# A minibinder for an archaeal DUF2226 domain-containing protein

Target sequence: MTNNDAKKKLEQLTEKTIEEGGILSILYFDVIGKEKEKIEQLLVDLVAKLNGENGVVYSVGDIQRAIPLDTGEFSAAAKVTILTKDFHTLSRICDNYGPIGLEILKPSEIRIKTPEAQAILLDHVAMISNLLREIVERTMTPEERKKLAKILEAKAERGKELMLKGSIESTKEGNQEKEEKEKKE

Starting binder: MEIEFDEALMEGASPEQREELKALAAALIEVYMEENGIEDSPDTLVLLHFIKDEDGNIHPAGILRPR

Folding the sequences together gives this model.
């Protein structure tokens, strides 16, 4: 296969993939650390793992030489040009790898079938819920967690009450509190 | 441009598939370098990488890194 033949096949693969719902994009990654060679290698390892994800059609990771920062640490960047089979694949990669930037090159308009859109949204809901739970467990005392649970329970109970009554009354609870204080003899 | 190739990832591919995948991966890197104005340099290493999907298809990938 000649070099020109290979470039043509690559162009055809790209066009066919995009026509079938694929996405051509650029992902940007940044890593900071004390050792120049270690952070460069970390990016190599990250990109190699990313390249192996299901749904990646092709990818090019361009890892930049680390540069020194004013703090005495180093910063290294990677630019990953990637073709994924669909938008859901791109979404999962973004969620799992946490790029600091994203550019979608093609197509200019993205069409997503309803089941795919639902899968993406449910993935994000699950991810947000898991992240929130981890934050609560790592940052809140057992006492603070109990308070939060009571607040959430009370909100759920209030929601049920409002649904059963079938109407929303004036929310003048603050005014009722002031009126009760003023009624004191 | 120094090209490193992981022969282990080619396990199970026919000689014809290996030649095609190598050509596609090299083209992928060359197109990327041309589009970004990157000159071939002894300070840059290129690792050709291949991806096997759930259906058994092998897809080209590459990594440019500093030496």
């Amino acid at each position: 296969m000649t070099n020109n033949d290979a470039k043509k096949k690559l162009e055809q693969l790209t066009e066919k993939t995009i026509e079938e719902g694929g996405i051509l994009s650029i992902l940007y990654f940044d890593v900071i650390g004390k050792e120049k060679e270690k952070i460069e290698q970390l990016l190599v390892d990250l990109v190699a793992k990313l390249n192996g994800e299901n749904g990646v059609v092709y990818s090019v990771g361009d890892i930049q030489r680390a540069i020194p920062l004013d703090t005495g640490e180093f910063s290294a960047a990677a630019k990953v040009t990637i073709l994924t089979k669909d938008f859901h694949t791109l979404s999962r990669i973004c969620d799992n790898y946490g790029p600091i930037g994203l550019e979608i090159l093609k197509p200019s308009e993205i069409r997503i079938k309803t089941p795919e859109a639902q899968a993406i949204l449910l993935d994000h809901v699950a991810m947000i819920s898991n992240l929130l739970r981890e934050i609560v467990e790592r940052t809140m005392t057992p006492e603070e967690r109990k308070k939060l649970a009571k607040i959430l329970e009370a909100k759920a109970e209030r929601g049920k009450e409002l649904m059963l009554k079938g109407s929303i009354e004036s929310t003048k609870e603050g005014n009722q509190e002031k009126e009760e204080k003023e009624k004191k003899e | 441009m120094e090209i490193e190739f992981d022969e282990a990832l080619m396990e199970g591919a026919s000689p014809e598939q290996r030649e095609e995948l190598k050509a596609l991966a090299a083209a992928l890197i060359e197109v990327y370098m041309e589009e970004n104005g990157i000159e071939d340099s002894p300070d840059t290493l290129v690792l050709l990488h291949f991806i096997k999907d759930e259906d058994g298809n092998i897809h080209p990938a590459g990594i440019l890194r500093p030496r």

Every structure and binding effect described here is computed, and none has been measured.

## Trial 1: G62Q + I63F + L64H

In the binder's third strand, Gly62 and Leu64 pair through their backbones with the target strand spanning Ser59 to Ile63, while the binder's Ile63 rests on target Val47 and Ala48. The variant is predicted to bind much worse, with no reliable placement. Enlarging side chains here may disturb the pairing.

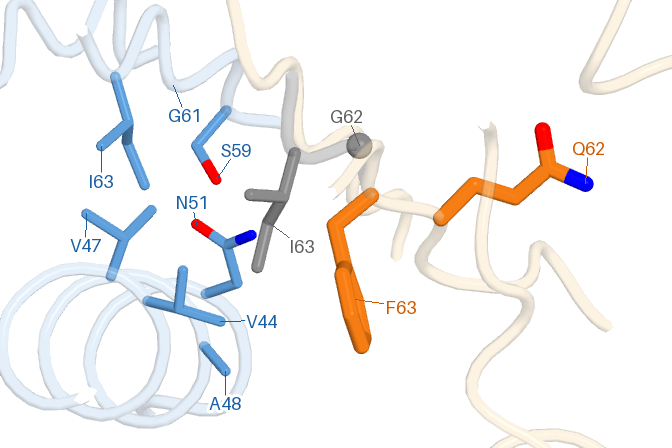
I63F and G62Q near target Val47, Ala48, Ser59 and Gly61, with old side chains gray, new ones orange and target residues blue. Here and below, any dashes link polar atoms that lie close in one sampled model; some don't hold up in repeat predictions, and the text doesn't count them.

## Trial 2: E54D + L64S

The binder's loop residue Glu54 hydrogen-bonds to target Asn54, and Leu64 pairs with target Gly61 and Ile63. Predicted binding is far worse, and the pose is uncertain. Serine can make the same backbone bonds, so leucine's side chain may matter too.

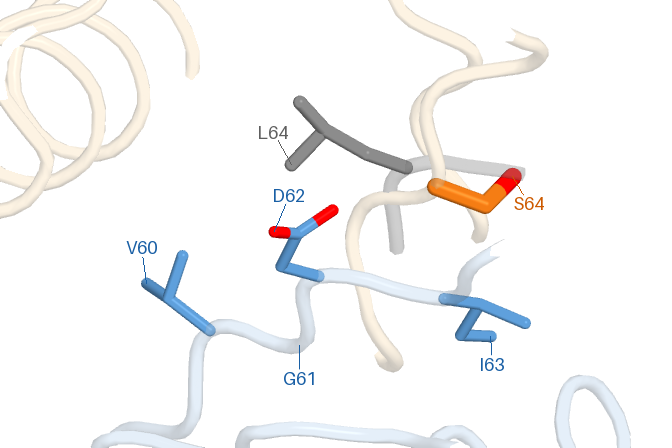
L64S beside target Val60 through Ile63.

## Trial 3: L64Y + R65K

Next to the strand-pairing Leu64, binder Arg65 hydrogen-bonds to target Gln41 and leans on Val44. This pair is predicted to bind far worse, without a dependable pose. Tyrosine may fit poorly, or lysine may miss Gln41.

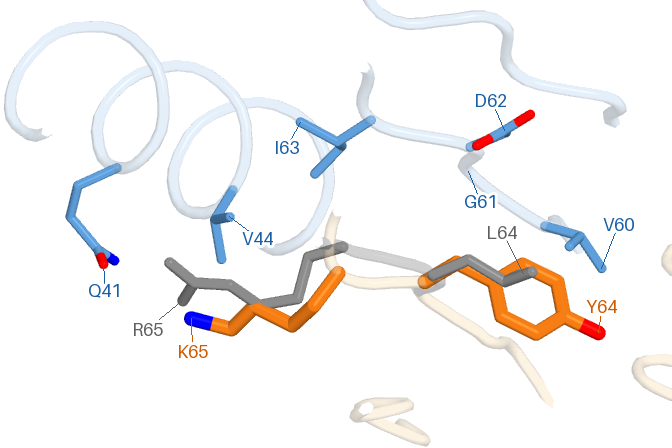
L64Y and R65K with target Gln41, Val44, Gly61 and Ile63.

## Trial 4: E34W + N36Q + I38N

On the binder's helix, Glu34 forms a salt bridge with target Lys7 and Asn36 hydrogen-bonds to target Lys79; loop residue Ile38 grazes target Asp62. The design is predicted to bind much worse and cannot be placed with confidence. Tryptophan cannot replace the salt bridge, which may contribute.

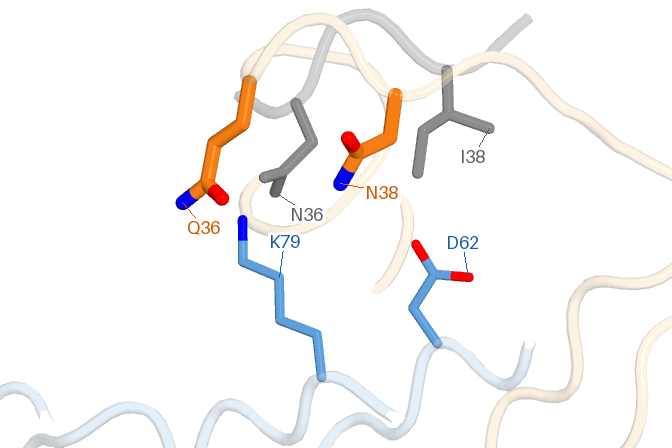
N36Q and I38N near target Asp62 and Lys79.

## Trial 5: L28D + I51V

Binder Leu28, on the helix, sits against target Leu10, Tyr58 and Val60; Ile51, on the second strand, touches target Asn51, Gly52 and Val56. Predicted binding worsens. Asp28 keeps only Leu10, and Val51 loses Val56. A charge in this hydrophobic patch is probably costly.

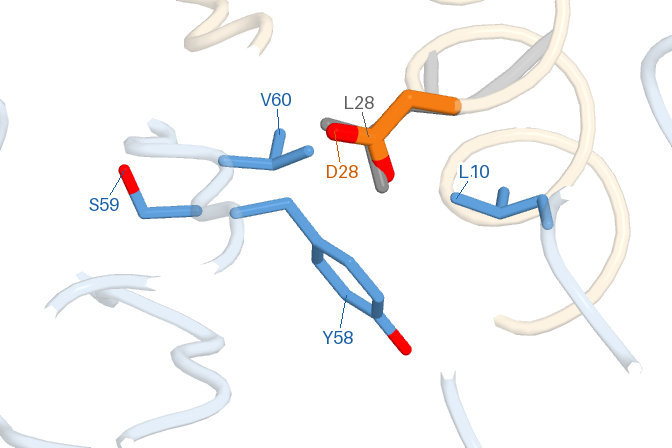
L28D among target Leu10, Tyr58, Ser59 and Val60.

## Trial 6: F5W + G62V

Binder Phe5, in the first strand, has no lasting target contact, while Gly62 pairs with target Ser59 and Gly61. The variant is predicted to bind better and becomes the baseline. Trp5 stays off the interface, Val62 keeps the pairing, and binder Pro60 gains a backbone bond to target Ser59. Valine favors strands more than glycine does and may steady this one, though Trp5 could help the fold.

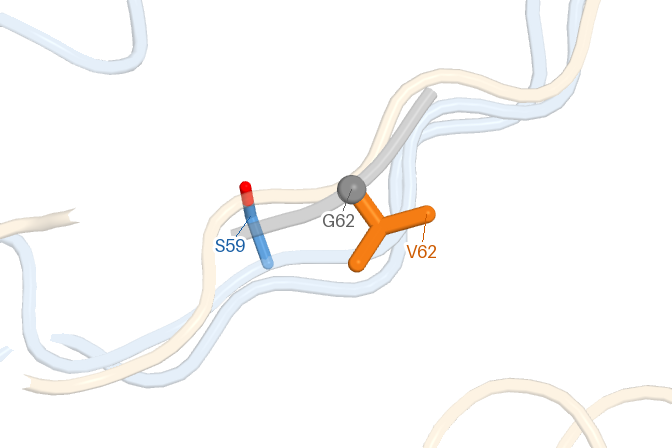
G62V beside target Ser59.

## Trial 7: E54D + H59K + A61V

Binder Glu54 now skims target Lys85; in the third strand, His59 touches target Leu13 and Val57, and Ala61 touches target Asn51. The combination is predicted to bind far worse. Yet Asp54 bonds to target Asn54, Lys59 bonds to the backbone of target Asn51, Glu53 and Val56, and Val61 adds target Ala48. Binder Leu24 loses target Ala6 and Lys9, but the contacts do not readily explain the drop.

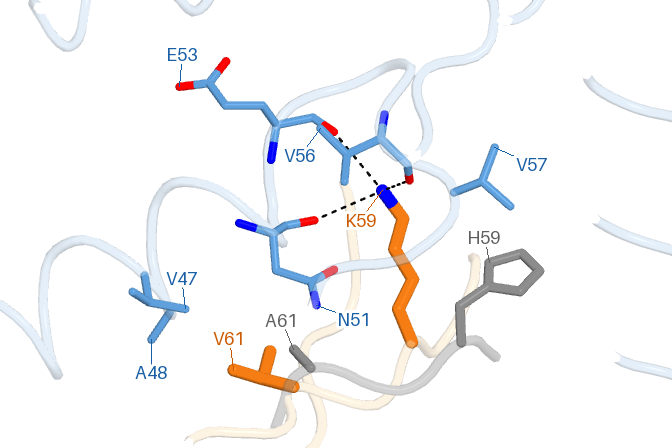
H59K and A61V near target Ala48, Asn51, Glu53 and Val56, with the old binder superposed on the new pose.

## Trial 8: A23Y + A61E

The binder's helical Ala23 touches target Met1, and Ala61 lies against target Asn51. Binding is predicted to be much worse. Tyr23 adds a bond to Met1's backbone and reaches target Thr2, while Glu61 still touches Asn51. Its charge may be poorly accommodated against the target helix.

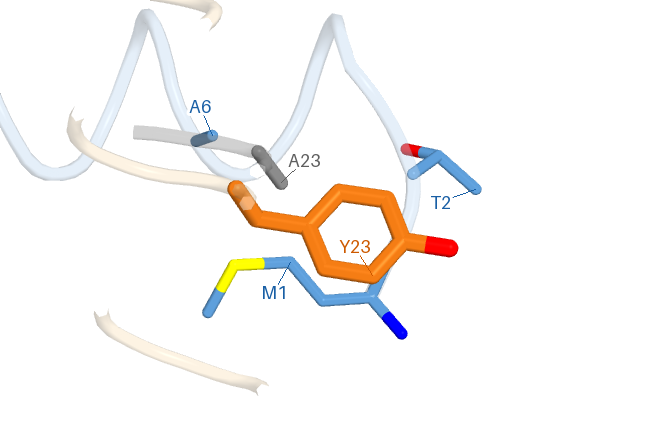
A23Y near target Met1, Thr2 and Ala6.

## Trial 9: I51L + P66N + R67D

Binder Ile51 touches target Val56, Pro66 rests on target Glu40, Ile63 and Arg65, and the terminal Arg67 brushes that same arginine. The result is predicted to bind far worse. Leu51 shifts to target Asn51 and Gly52, Asn66 bonds to target Ile63's backbone, and Asp67 forms a salt bridge with target Arg65. These gains may not repay the loss of proline's packing and of binder Pro60's bond to target Ser59.

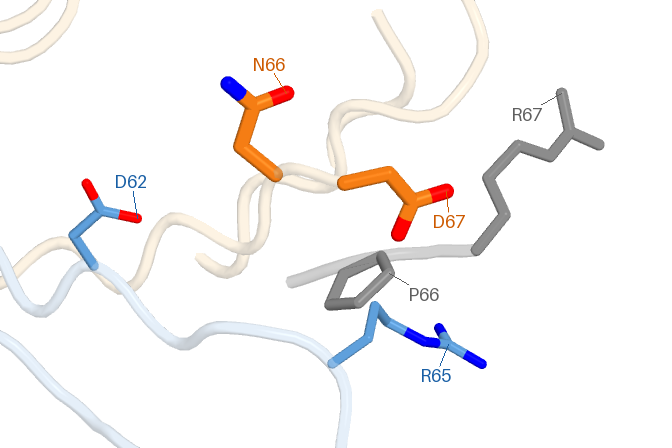
P66N and R67D near target Asp62 and Arg65, with the old binder superposed on the new pose.

## Trial 10: L28N + V62Q

Binder Leu28 contacts target Tyr58 and Val60, and Val62 pairs with target Ser59 and Gly61. This variant is predicted to bind worse. Gln62 preserves the pairing, while Asn28 trades its hydrophobic contacts for a bond to Ser59's backbone. As with aspartate, a polar residue seems a poor substitute at 28.

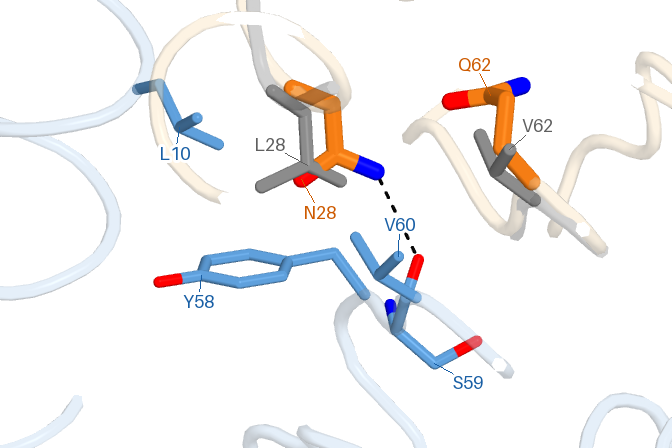
L28N and V62Q with target Leu10, Tyr58, Ser59 and Val60.

## Trial 11: E20R + V62N + L64V

The binder's helical Glu20 touches target Met1 and forms a salt bridge with Lys9. Binder Val62 and Leu64 hold the strand pairing, with Leu64 also touching target Val60 and Asp62. Predicted binding is far worse, and no trustworthy pose emerges. Arginine may repel Lys9, and the strand may suffer from either of its changes.

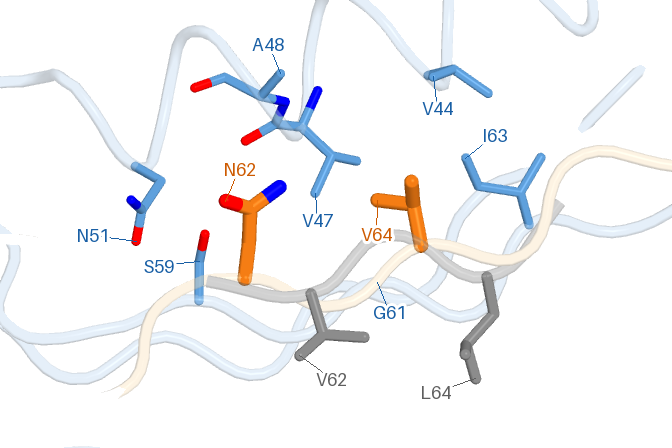
L64V and V62N near target Ser59, Gly61 and Ile63.

## Trial 12: I29L + I51T + A61V

Binder Ile29, on the helix, has no persistent target contact; Ile51 touches target Val56, and Ala61 target Asn51. Together the changes are predicted to bind better, making a new baseline. Leu29 stays off the interface and Val61 keeps Asn51, while Thr51 hydrogen-bonds to target Asn51 and to the backbone there and at Gly52. A hydroxyl plausibly suits this polar helix end, although binder Leu28 and Val31 also gain contact with target Leu10.

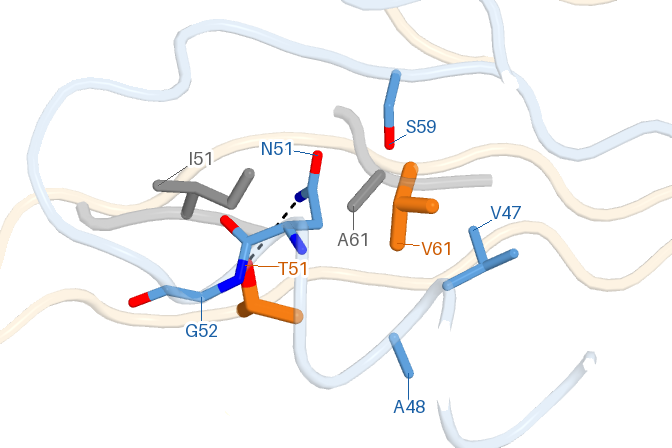
I51T and A61V near target Ala48, Asn51 and Gly52, with the old binder superposed on the new pose.

## Trial 13: G12D + H59K

Binder Gly12 lies in a loop without stable target contact. His59 bonds to target Asn51 and the backbone of Val56 and Val57. The pair is predicted to bind better and is carried forward. Asp12 stays clear of the target, while Lys59 reaches the backbone of target Asn51, Glu53 and Val56. Its amine may suit the carbonyls where the helix turns into a loop. Similar bonds formed in trial 7, so any benefit probably depends on context, and Asp12 may contribute.

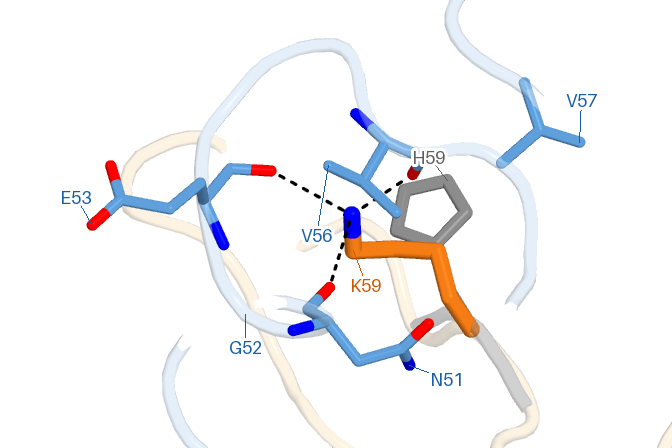
H59K among target Asn51, Glu53, Val56 and Val57.

## Trial 14: Q17E + E54D

The binder's helical Gln17 has no regular target partner, and Glu54 bonds through its backbone to target Asn54. The variant is predicted to bind about as well, so the baseline stands. Glu17 remains off the interface, and Asp54 adds contact with Asn54, perhaps too exposed to matter. E54D alone is thus an unlikely cause of the earlier losses.

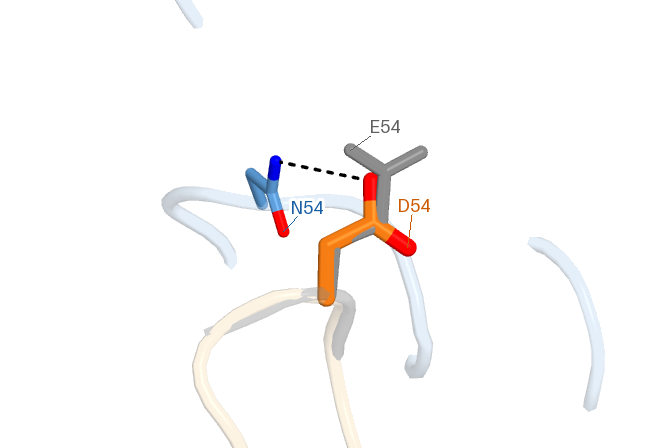
E54D beside target Asn54.

## Trial 15: E19Y + T51L + D53L

Binder Glu19, on the helix, makes no sustained target contact. Thr51 bonds to target Asn51 and Gly52, and nearby Asp53 touches target Asn54. The design is predicted to bind much worse. Tyr19 reaches target Met1, but Leu51 loses the hydrogen bonds and Leu53 only grazes target Gly52. Leucines probably leave this polar corner unsatisfied.

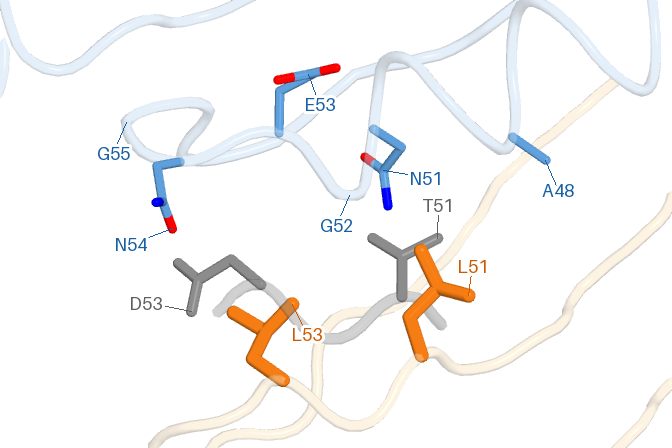
T51L and D53L near target Asn51, Gly52 and Asn54.

## Trial 16: D53L + E54F + P60A

Binder Asp53 and Glu54 both engage target Asn54, while Pro60 bonds to target Asn51 and rests on Tyr58. Here predicted binding is far worse. Leu53 and Ala60 make only glancing contacts, Phe54 makes none that lasts, and binder Thr51 loses its bonds to target Asn51. The changes likely unsettle the whole network at this helix end.

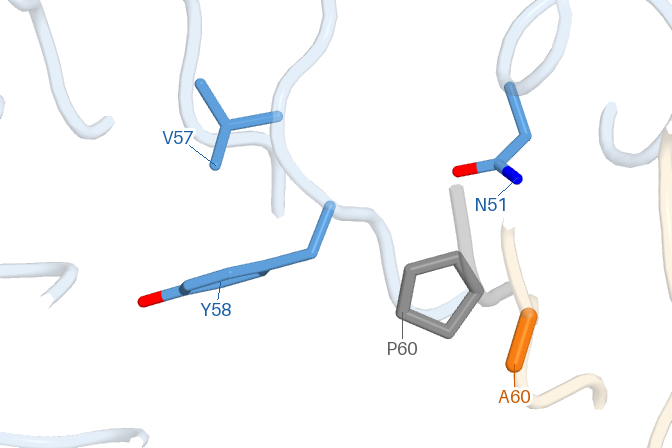
P60A near target Asn51, Val57 and Tyr58.

## Trial 17: A27L + Y32E + K59H

On the binder's helix, Ala27 nestles against target Ala6, Lys7 and Leu10, and Tyr32 covers target Val60 and hydrogen-bonds to Asp62. Binder Lys59 bonds to the backbone of target Asn51, Glu53 and Val56. The variant is predicted to bind far worse. Leu27 keeps the same neighbors, His59 resumes its earlier contacts, and Glu32 puts a negative charge beside target Asp62. That repulsion is a likely contributor.

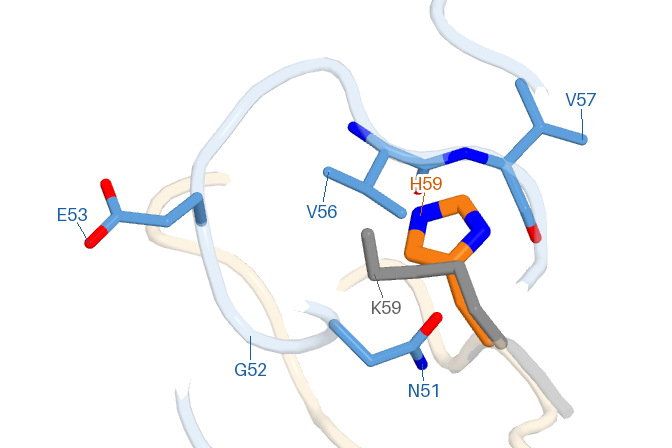
K59H among target Asn51, Glu53, Val56 and Val57.

## What the target wants

The best design, from trial 13, carries F5W + G12D + I29L + I51T + H59K + A61V + G62V and is predicted to bind far better than the start, with a confidently modelled interface.

Final binder: MEIEWDEALMEDASPEQREELKALAAALLEVYMEENGIEDSPDTLVLLHFTKDEDGNIKPVVILRPR

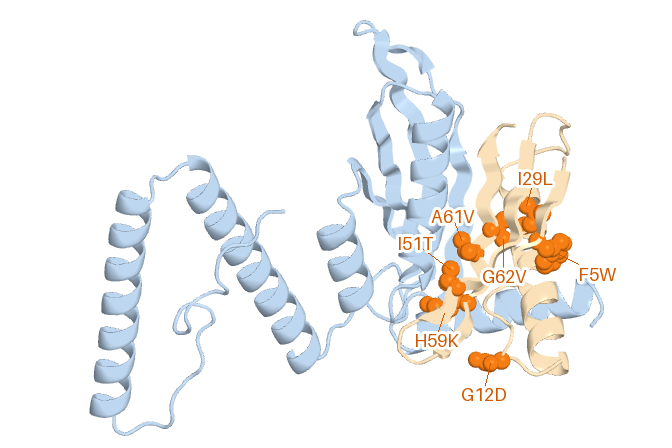
The final complex, with the target pale blue, the binder pale orange and side chains that differ from the start as orange spheres.

Every trial combines changes, so individual preferences are inferences. The predictions favor a binder strand paired with target Ser59 to Ile63, with valine at binder positions 61 and 62, followed by Ile63, Leu64, Arg65 and Pro66. Every variant replacing Leu64 lacks a reliable pose.

On the binder's helix, they favor hydrophobic Leu24, Ala27, Leu28 and Val31 around target Leu10, and Tyr32 over target Val60 and Asp62. Binder Glu20, Glu30 and Glu34 complement target Lys9 and Lys7. Around target Asn51 to Val56, they favor polar partners: Thr51, Asp53 and Lys59 on the binder, with Pro60 retained and either acidic residue at 54.

The predictions disfavor polar residues at binder position 28, acids at 32 or 61, arginine at 20, and large hydrophobic replacements at 51, 53 and 54.